Mutations in an antibody Fv modelled against a bacterial toxin

The starting design is an antibody Fv that sits across loops and strands of a toxin from the Cyanobacteriota/Melainabacteria group and reaches its C-terminal tail. All structures and changes in binding described here come from computation, not experiment. Residues are numbered sequentially along each chain.

Target sequence: MSRLKFANTARKDLQQIHDFISEDNEVAAERVIDSLESRCRTLVDMPHVGRKRDELAPGLRSVTQGNYVILYISTASGVFIVRVLHSKMDIENIPLFDS

Starting design: VH: QVQLQQSGAELVKPGASVKLSCKASGYTFTSFYMYWVKQRPGQGLEWIGEIDPKDGKTNFNEKFKSKATLTVDKSSSTAYMQLSSLTSEDSAVYYCTRGFPFYYWGQGTLVTVSA VL: DIQMTQSPASLSVSVGETVTITCRASENIDDELAWYQQKQGKSPQLLVYAADYLLDGVPSRFSGSGSGTQYSLKINSLQSEDFGSYYCQHLYSSPYTFGGGTKLEIK

The predicted pose of the binder on its target:
């Protein structure tokens, strides 16, 4: 049916978020990752809820979760998560799909 | 309206170098990587490499690391690719494209290496 | 490097037929795949990315599908303007390699 998929860059983003937080608090790191993944799962049911970001890439949308911005595409098979970035980052200067 | 305007065709001798240009307009030049692609007749498309115009950092297909040099001029919103030590294998059309994904393409520059 | 194997290399079909072009990646690319159309003498044009996201302005007779290592571009009810060359490309990790291409010829 509809699927949730993560780009390689999004997986790296989540790993970096986890590693950064877990230096001080492993439980907090796990909670943040769980909240981000839960937010991503909600997009499968409501893929058009995010703000349109076509200036970054055709069809790209964004939502927020805590201090993070989730960039994604609604595709024919579901939702494709492209990046998960800290809300203070300059998104325009970050490559979306580079590994 | 995003546009990538490439320099004109080049006829060059083996052993020489050539510098190709790709002038960008219609967007903030420093906000998107620029990519280069080679197309030889019958060989299809090959990804050459990328440059971040913000800081000039590059990443290359290993095949092209010693062949191609990528630079930018932020003041003119222009990306450059220099091809060195030219041989007949370098005869091709070269494209610049703004990624990711590769939606915007330049018109291509034909390079012909002929003795 | 990830190898992209595209088939068929060429195909002759009539207007109105349905065409399927396939790409196989040598390893999982997690739907990070694009399809391009190239008319003779022109730059490639992006049709599909993320395996099945069809760009605005591309006719709905085009569709992408697949996952893992197997991907397809389907053209339903082929039109005369659809002839040309088609390429897949993975966008998973550098180098972002292309398939060998499919030349689509109209009978």
């Amino acid at each position: 049916m509809s699927r949730l998929k993560f780009a390689n860059t999004a997986r790296k983003d989540l790993q970096q978020i986890h590693d950064f937080i877990s230096e001080d608090n492993e439980v907090a790191a796990e909670r943040v990752i769980d909240s981000l993944e839960s937010r991503c799962r909600t997009l499968v049911d409501m893929p058009h809820v995010g703000r349109k970001r076509d200036e970054l890439a055709p069809g790209l949308r964004s939502v927020t979760q805590g201090n993070y911005v989730i960039l994604y595409i609604s595709t024919a098979s579901g939702v494709f998560i492209v990046r998960v970035l800290h809300s203070k980052m300059d998104i325009e200067n970050i490559p979306l799909f580079d590994s | 309206q995003v546009q990538l305007q490439q320099s004109g065709a080049e006829l060059v001798k083996p052993g020489a170098s050539v510098k190709l240009s790709c002038k960008a307009s219609g967007y903030t030049f420093t906000s998107f990587y620029m990519y280069w692609v080679k197309q030889r007749p019958g060989q299809g498309l090959e990804w050459i490499g990328e440059i971040d115009p913000k800081d000039g950092k590059t990443n290359f297909n290993e095949k092209f690391k010693s062949k191609a040099t990528l630079t930018v001029d932020k003041s003119s919103s222009t990306a450059y690719m220099q091809l060195s030590s030219l041989t007949s294998e370098d005869s091709a059309v070269y494209y610049c494209t703004r990624g990711f994904p590769f939606y915007y393409w330049g018109q291509g520059t034909l390079v012909t290496v002929s003795a | 490097d990830i190898q992209m194997t595209q088939s068929p290399a060429s195909l002759s079909v009539s207007v109105g037929e349905t065409v399927t072009i396939t790409c196989r990646a040598s390893e999982n690319i997690d739907d990070e795949l694009a399809w391009y159309q190239q008319k003779q003498g022109k730059s490639p044009q992006l049709l599909v990315y993320a395996a099945d996201y069809l760009l605005d302005g591309v006719p709905s007779r085009f569709s992408g599908s697949g996952s893992g290592t197997q991907y397809s571009l389907k053209i339903n009810s082929l039109q005369s303007e659809d002839f040309g060359s088609y390429y897949c490309q993975h966008l998973y990790s550098s180098p972002y390699t292309f398939g060998g291409g499919t030349k689509l010829e109209i009978k």

The light chain pairs acidic side chains with target Arg3, Lys5 and Arg11, and lays tyrosines against target Pro58 and Ile73. The heavy chain meets target Leu56, Pro58 and the tail from Asn93 onward. This design is the first lead.

The first variant combines heavy Tyr33Gly and Tyr103Asp, replacing rings that rest on target Pro95 and Pro58, respectively. It ranks far lower, and no reliable binding mode emerges. Losing ring-on-proline packing is a plausible cause, though the two effects cannot be separated.

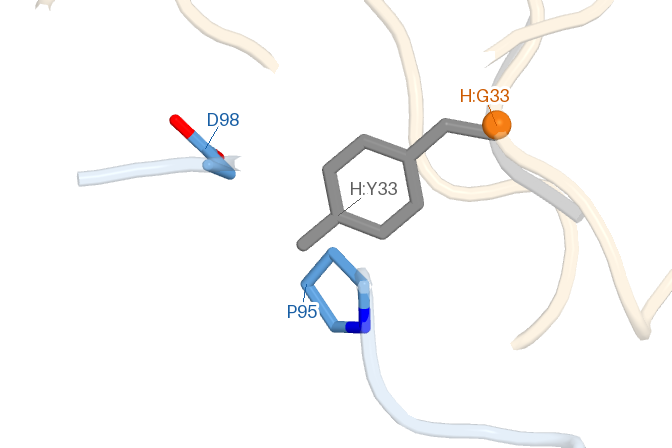
Heavy Tyr33Gly overlaid on the earlier pose near target Pro95 and Asp98, with the old side chain gray, the new orange and the target blue. In every panel, a dashed line is a polar contact in that particular model; the text follows the consensus of the predictions, so the two can differ.

Heavy Phe32Tyr comes next, with light Glu32Gly and Leu91Tyr. The phenylalanine contacts target Leu56, the leucine grazes target Phe97, and the glutamate lies against target Ala7 and Phe80 while hydrogen bonding to the Asn8 backbone. Predicted affinity is much lower, and the placement becomes uncertain. Glycine cannot supply the glutamate's contacts, and either tyrosine might crowd its site.

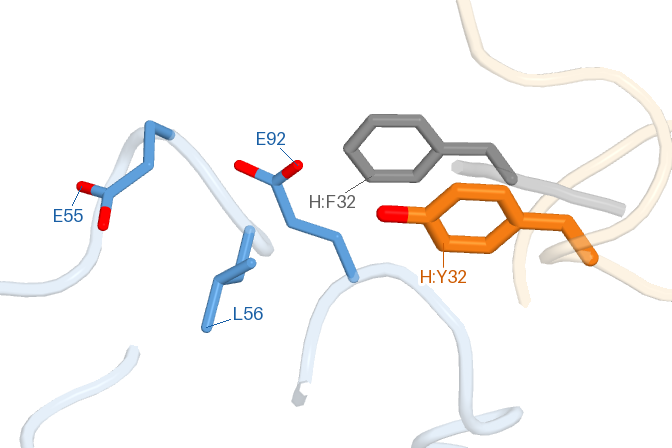
Heavy Phe32Tyr beside target Glu55, Leu56 and Glu92.

Heavy Phe32Leu and Tyr103Gly alter the contacts with target Leu56 and Pro58. The pair is computed to be highly unfavorable and yields no dependable complex, perhaps because this nonpolar patch needs aromatic cover.

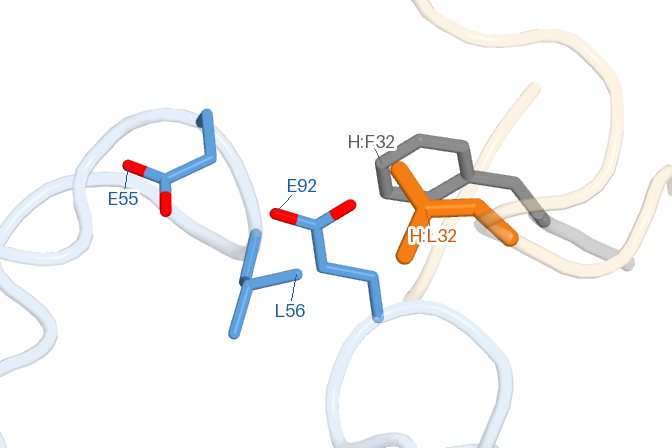
Heavy Phe32Leu with target Glu55, Leu56 and Glu92.

Heavy Tyr103Phe, again over target Pro58, is paired with light Asp52Val. The aspartate hydrogen bonds to target Thr75 and Ser77 and touches Ala76. The modelled interaction gets much weaker, with no settled orientation. Valine cannot make those bonds, which is the likelier explanation, although the missing tyrosine hydroxyl could also matter.

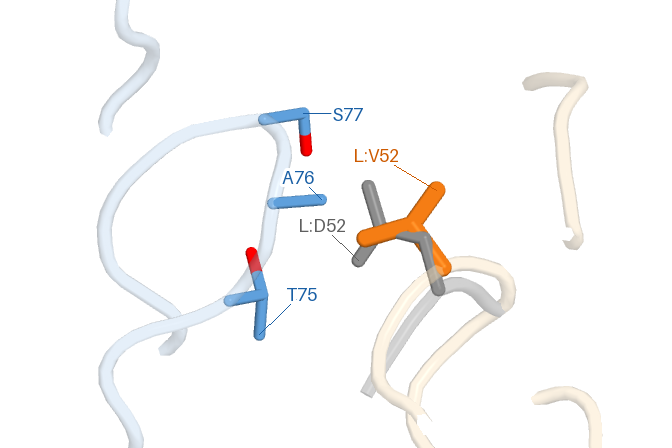
Light Asp52Val overlaid on the earlier pose at target Thr75, Ala76 and Ser77.

Heavy Pro101Ala, light Asp31Gly and light Glu32Ala shorten residues that respectively contact target Pro58, form a salt bridge with Arg3, and meet Ala7, Asn8 and Phe80. This variant ranks far lower and cannot be placed reliably. The combined loss of packing and charge may be responsible.

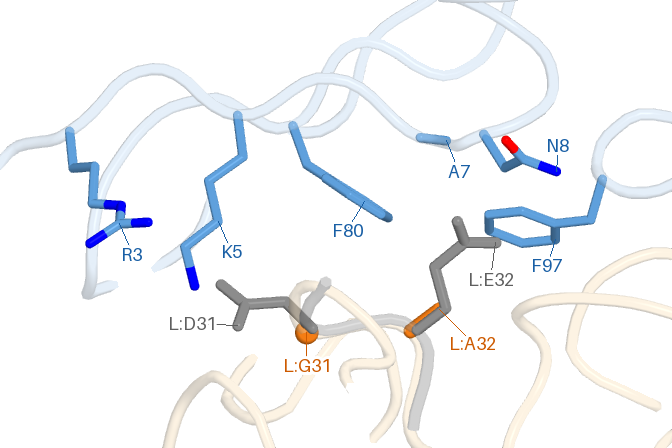
Light Glu32Ala and Asp31Gly among target Arg3, Lys5, Ala7, Asn8, Phe80 and Phe97.

Light Ser93Asn changes a residue with no stable contact, while light Tyr96His replaces a hydrogen-bonding partner of target Asp98. Predicted affinity is higher, and this becomes the current lead. Both new residues brush target Asp98, and the histidine also brushes Ser99, but such faint contacts do not explain the gain.

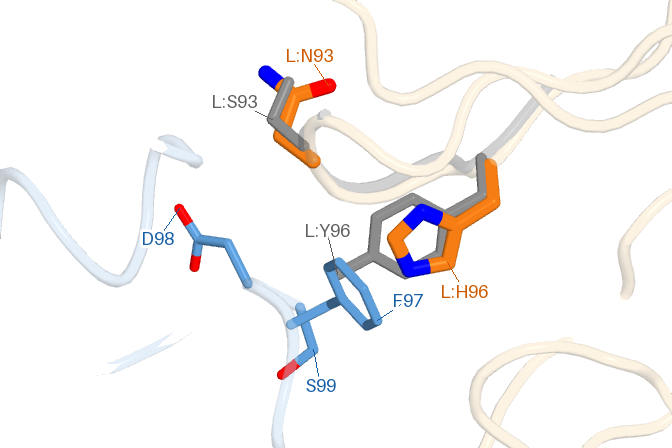
Light Tyr96His and Ser93Asn near target Phe97, Asp98 and Ser99.

Heavy Phe100Thr alone replaces a ring lying against target Phe97. The modelled interaction gets stronger, so the mutation is carried forward. Threonine keeps that contact, while heavy Ser31 gains hydrogen bonds to target Asn93 and the Glu92 backbone, and heavy Tyr33 reaches Ser99. Heavy Pro101 loses target Ala57 and Pro58. A smaller side chain may let the tail settle closer.

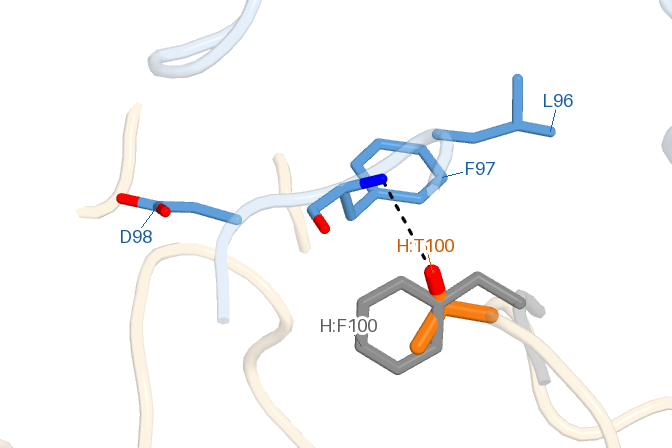
Heavy Phe100Thr beside target Leu96, Phe97 and Asp98.

Heavy Asn59Gln extends a residue that skims target Ser99, and light Tyr53Gln replaces a ring covering target Pro58, Gly59, Ile73 and Thr75. The result ranks far below the current lead, without a credible binding mode. Flexible, polar glutamine is probably a poor substitute for that broad ring.

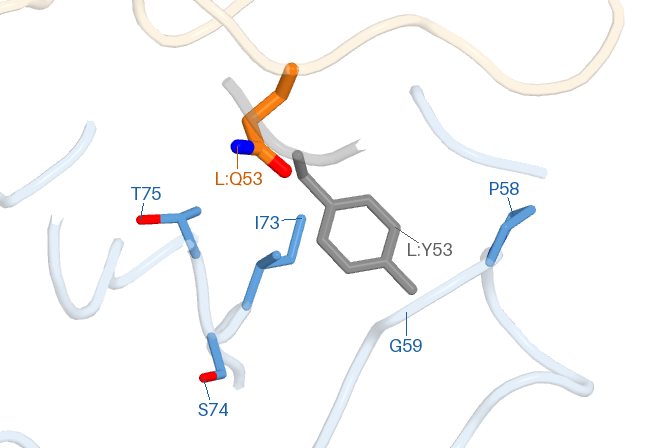
Light Tyr53Gln with target Pro58, Gly59, Ile73, Ser74 and Thr75.

Light Asp30Gln, Glu32Leu and Tyr49Val are then combined. Asp30 forms a salt bridge with target Arg11, Glu32 meets target Ala7, Asn8 and Phe80, and framework Tyr49 contacts target Pro58, Ile73 and Phe97 while bonding to the Pro58 backbone. Predicted affinity falls sharply, and the complex is poorly defined. Each replacement removes a charge or hydrogen-bonding group, so any could contribute.

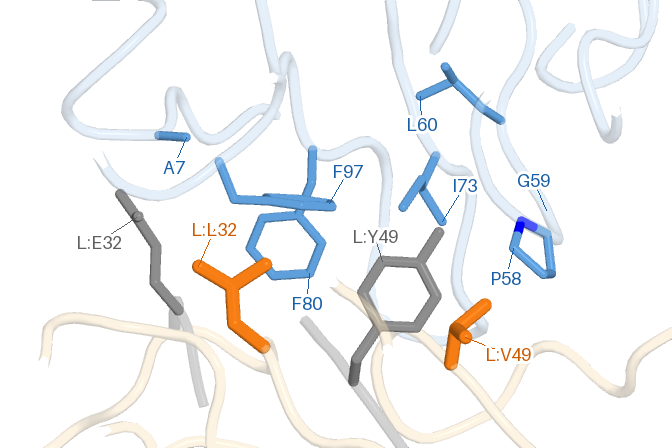
Light Glu32Leu and Tyr49Val amid target Ala7, Pro58, Gly59, Leu60, Ile73, Phe80 and Phe97.

Heavy Tyr33Arg, heavy Glu50Asn and light Ser94Asn all change residues touching target Ser99, with the tyrosine also on Pro95. The variant ranks about level and is not adopted. Both new asparagines and heavy Asn59 bond to the Ser99 backbone, while arginine touches Ser99 but not Pro95. Gains and losses may cancel.

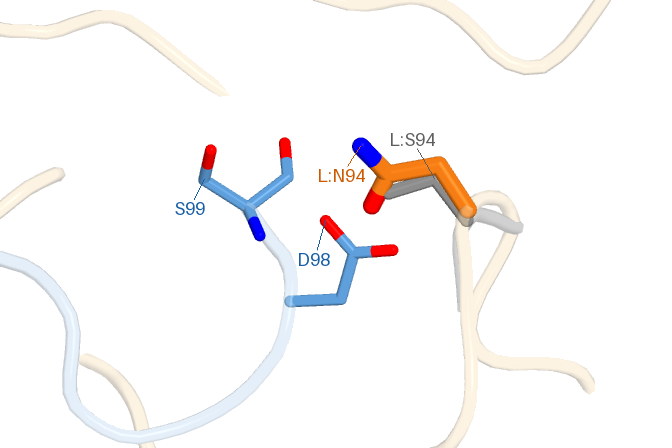
Light Ser94Asn beside target Asp98 and Ser99.

Heavy Tyr35Asp changes a position with no persistent target contact. Predicted affinity is essentially unchanged, and the current lead stands. The aspartate also stays clear. Heavy Pro101 regains target Ala57, possibly offsetting contacts lost by heavy Glu50 with Ser99 and light His96 with Asp98.

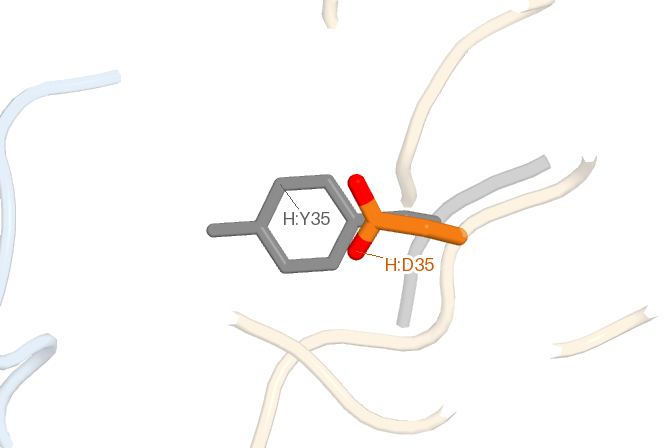
Heavy Tyr35Asp, with no target residue close enough to draw.

Light Leu55Val shortens a side chain resting on target Pro58. The change is computed to be neutral and is set aside. Valine only grazes the proline, and heavy Tyr33 and Glu50 lose target Ser99, suggesting that these contacts contribute little.

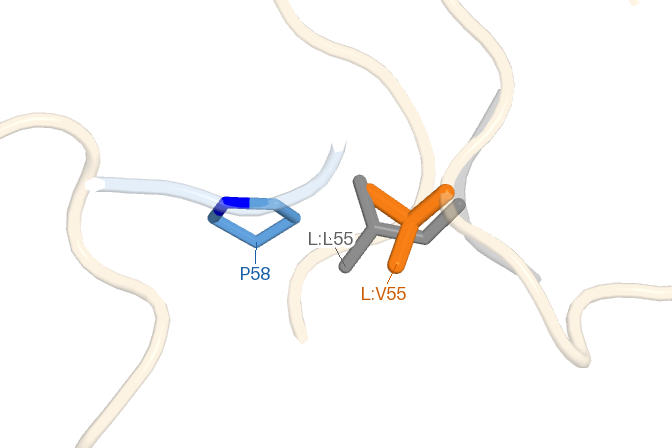
Light Leu55Val next to target Pro58.

Heavy Thr100Ile, at target Phe97, accompanies light Tyr92Met, where the tyrosine touches target Asn8 and bonds to it through its own backbone. The modelled interaction stays about as strong, leaving the current lead in place. Both new residues retain the packing, which may be enough, although the Asn8 bond and some heavy chain contacts with the tail disappear.

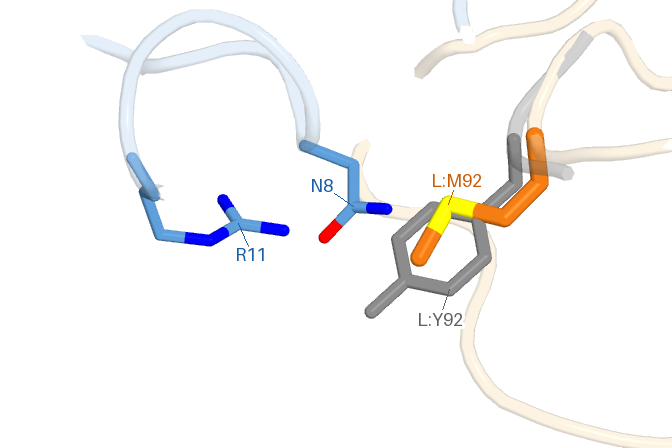
Light Tyr92Met with target Asn8 and Arg11.

Light His96Trp replaces a residue that, in the current lead, hydrogen bonds to the backbone of target Asp98. It ranks far lower. Tryptophan merely brushes target Ser99, and heavy Tyr33, heavy Glu50 and light Ser94 all lose that residue. The bulky ring probably displaces the tail.

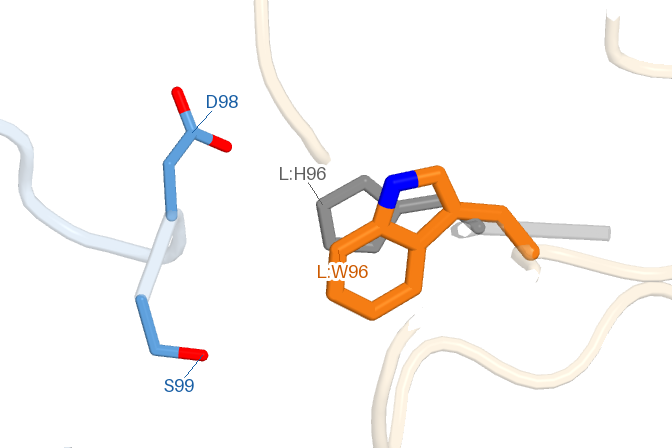
Light His96Trp near target Asp98 and Ser99.

Heavy Phe32Asn isolates a change at the target Leu56 contact. Predicted affinity is lower. Asparagine finds no lasting partner, and heavy Ser31 loses its bond to target Asn93. A small polar group seems unable to replace the ring's nonpolar packing.

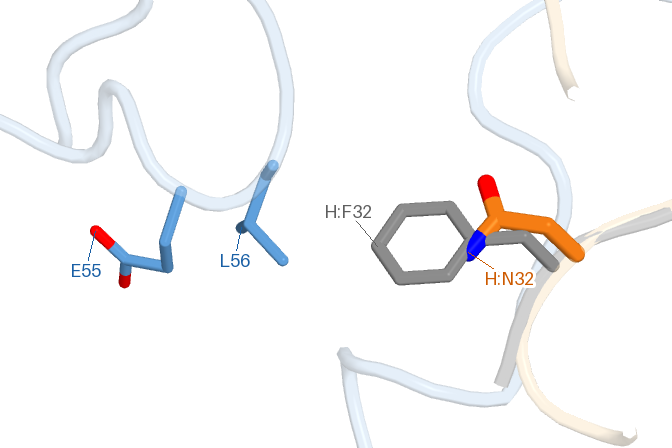
Heavy Phe32Asn beside target Glu55 and Leu56.

Heavy Asp52Asn, at a position without stable contacts, is tried with light Leu55Val, at target Pro58. The pair is computed to be favorable and becomes the current lead. Valine again grazes the proline. The asparagine and the heavy Thr30 backbone bond to target Asn93, heavy Ser31 shifts to the Glu92 side chain, and heavy Lys54 forms a salt bridge with Asp90. Since Leu55Val alone is neutral, Asp52Asn probably drives the gain, perhaps by removing negative charge near an acidic stretch.

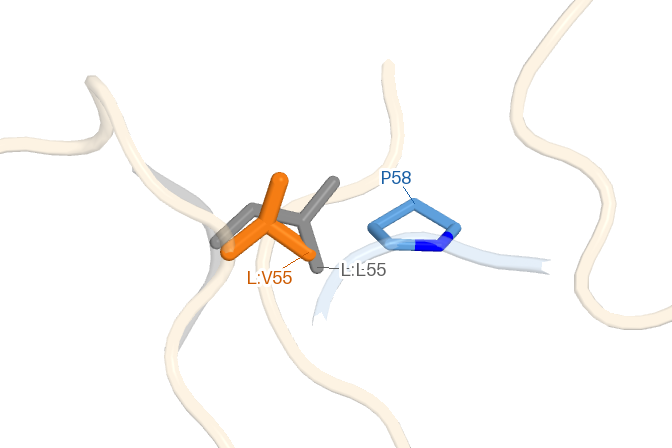
Light Leu55Val beside target Pro58.

Heavy Tyr33Asn replaces the ring on target Pro95, and light Asn93Ser reverts a residue that skims target Asp98. The modelled interaction gets weaker. Serine still skims Asp98, the new asparagine only brushes target Ser99, and heavy Thr30, Ser31 and Glu50 lose hydrogen bonds to the tail. A looser hold there may explain the decline.

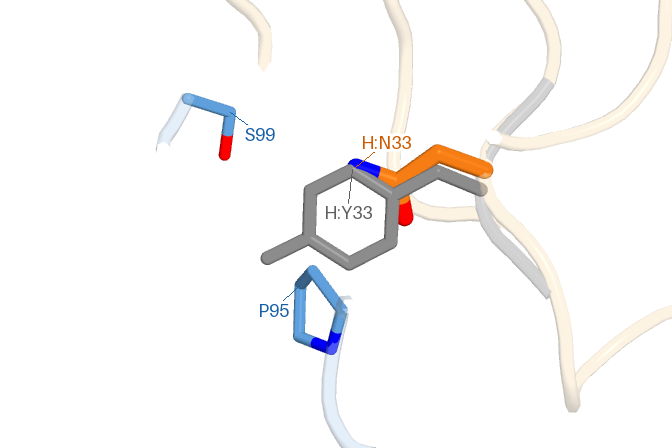
Heavy Tyr33Asn with target Pro95 and Ser99.

Heavy Tyr33Asn is also combined with heavy Tyr35Asp and light His96Asn. The old residues respectively rest on target Pro95, make no stable contact, and bond to the Asp98 backbone. This variant ranks higher and is adopted. Light Asn96 keeps the backbone bond and packs against target Ser99, while heavy Asn33 grazes Pro95 and heavy Asp35 stays clear. Heavy Asn59 and Arg98 gain bonds to the backbones of target Ser99 and Glu55, and heavy Pro101 reaches Ala57, although heavy Asn52 loses Asn93. Smaller residues may together accommodate the tail better, but none can be credited alone.

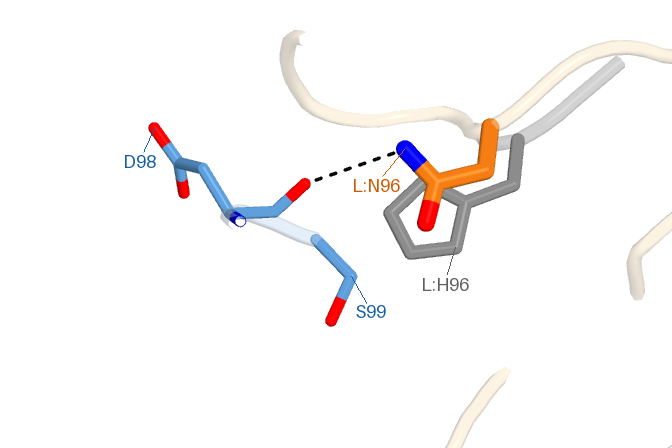
Light His96Asn beside target Asp98 and Ser99.

This variant is the best overall, ranking far above the start with a confidently modelled interface. It carries heavy Tyr33Asn, Tyr35Asp, Asp52Asn and Phe100Thr, and light Leu55Val, Ser93Asn and Tyr96Asn.

Final design: VH: QVQLQQSGAELVKPGASVKLSCKASGYTFTSFNMDWVKQRPGQGLEWIGEINPKDGKTNFNEKFKSKATLTVDKSSSTAYMQLSSLTSEDSAVYYCTRGTPFYYWGQGTLVTVSA VL: DIQMTQSPASLSVSVGETVTITCRASENIDDELAWYQQKQGKSPQLLVYAADYLVDGVPSRFSGSGSGTQYSLKINSLQSEDFGSYYCQHLYNSPNTFGGGTKLEIK

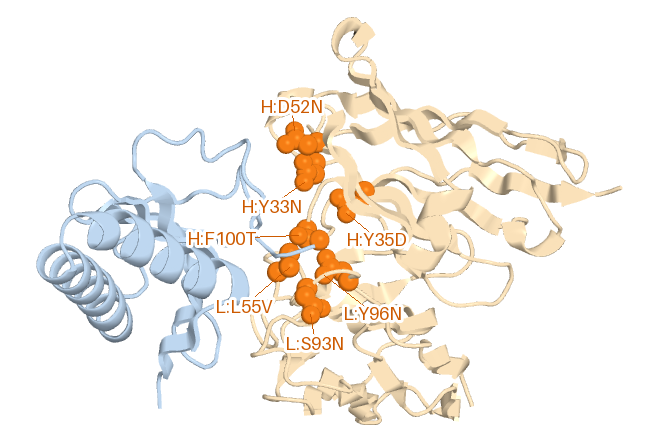
The whole final complex, with the target pale blue, the binder pale orange and side chains that differ from the start as orange spheres.

The predictions favor keeping aromatic residues at heavy 32, against target Leu56, and at heavy 103 and light 49 and 53, around target Pro58. They also favor light Asp30 and Asp31 facing target Arg11 and Lys5, light Glu32 at Ala7, Asn8 and Phe80, and light Asp52 at Thr75 and Ser77. Apart from heavy 32, the evidence for these positions comes only from combined mutations.

Along the target's tail, the predictions favor compact side chains: threonine at heavy 100 against Phe97, neutral asparagine at heavy 52, and a modest hydrogen-bonding residue at light 96 for the Asp98 backbone. They disfavor tryptophan at light 96, asparagine at heavy 32, and combinations that strip the light chain of its acidic and aromatic contacts.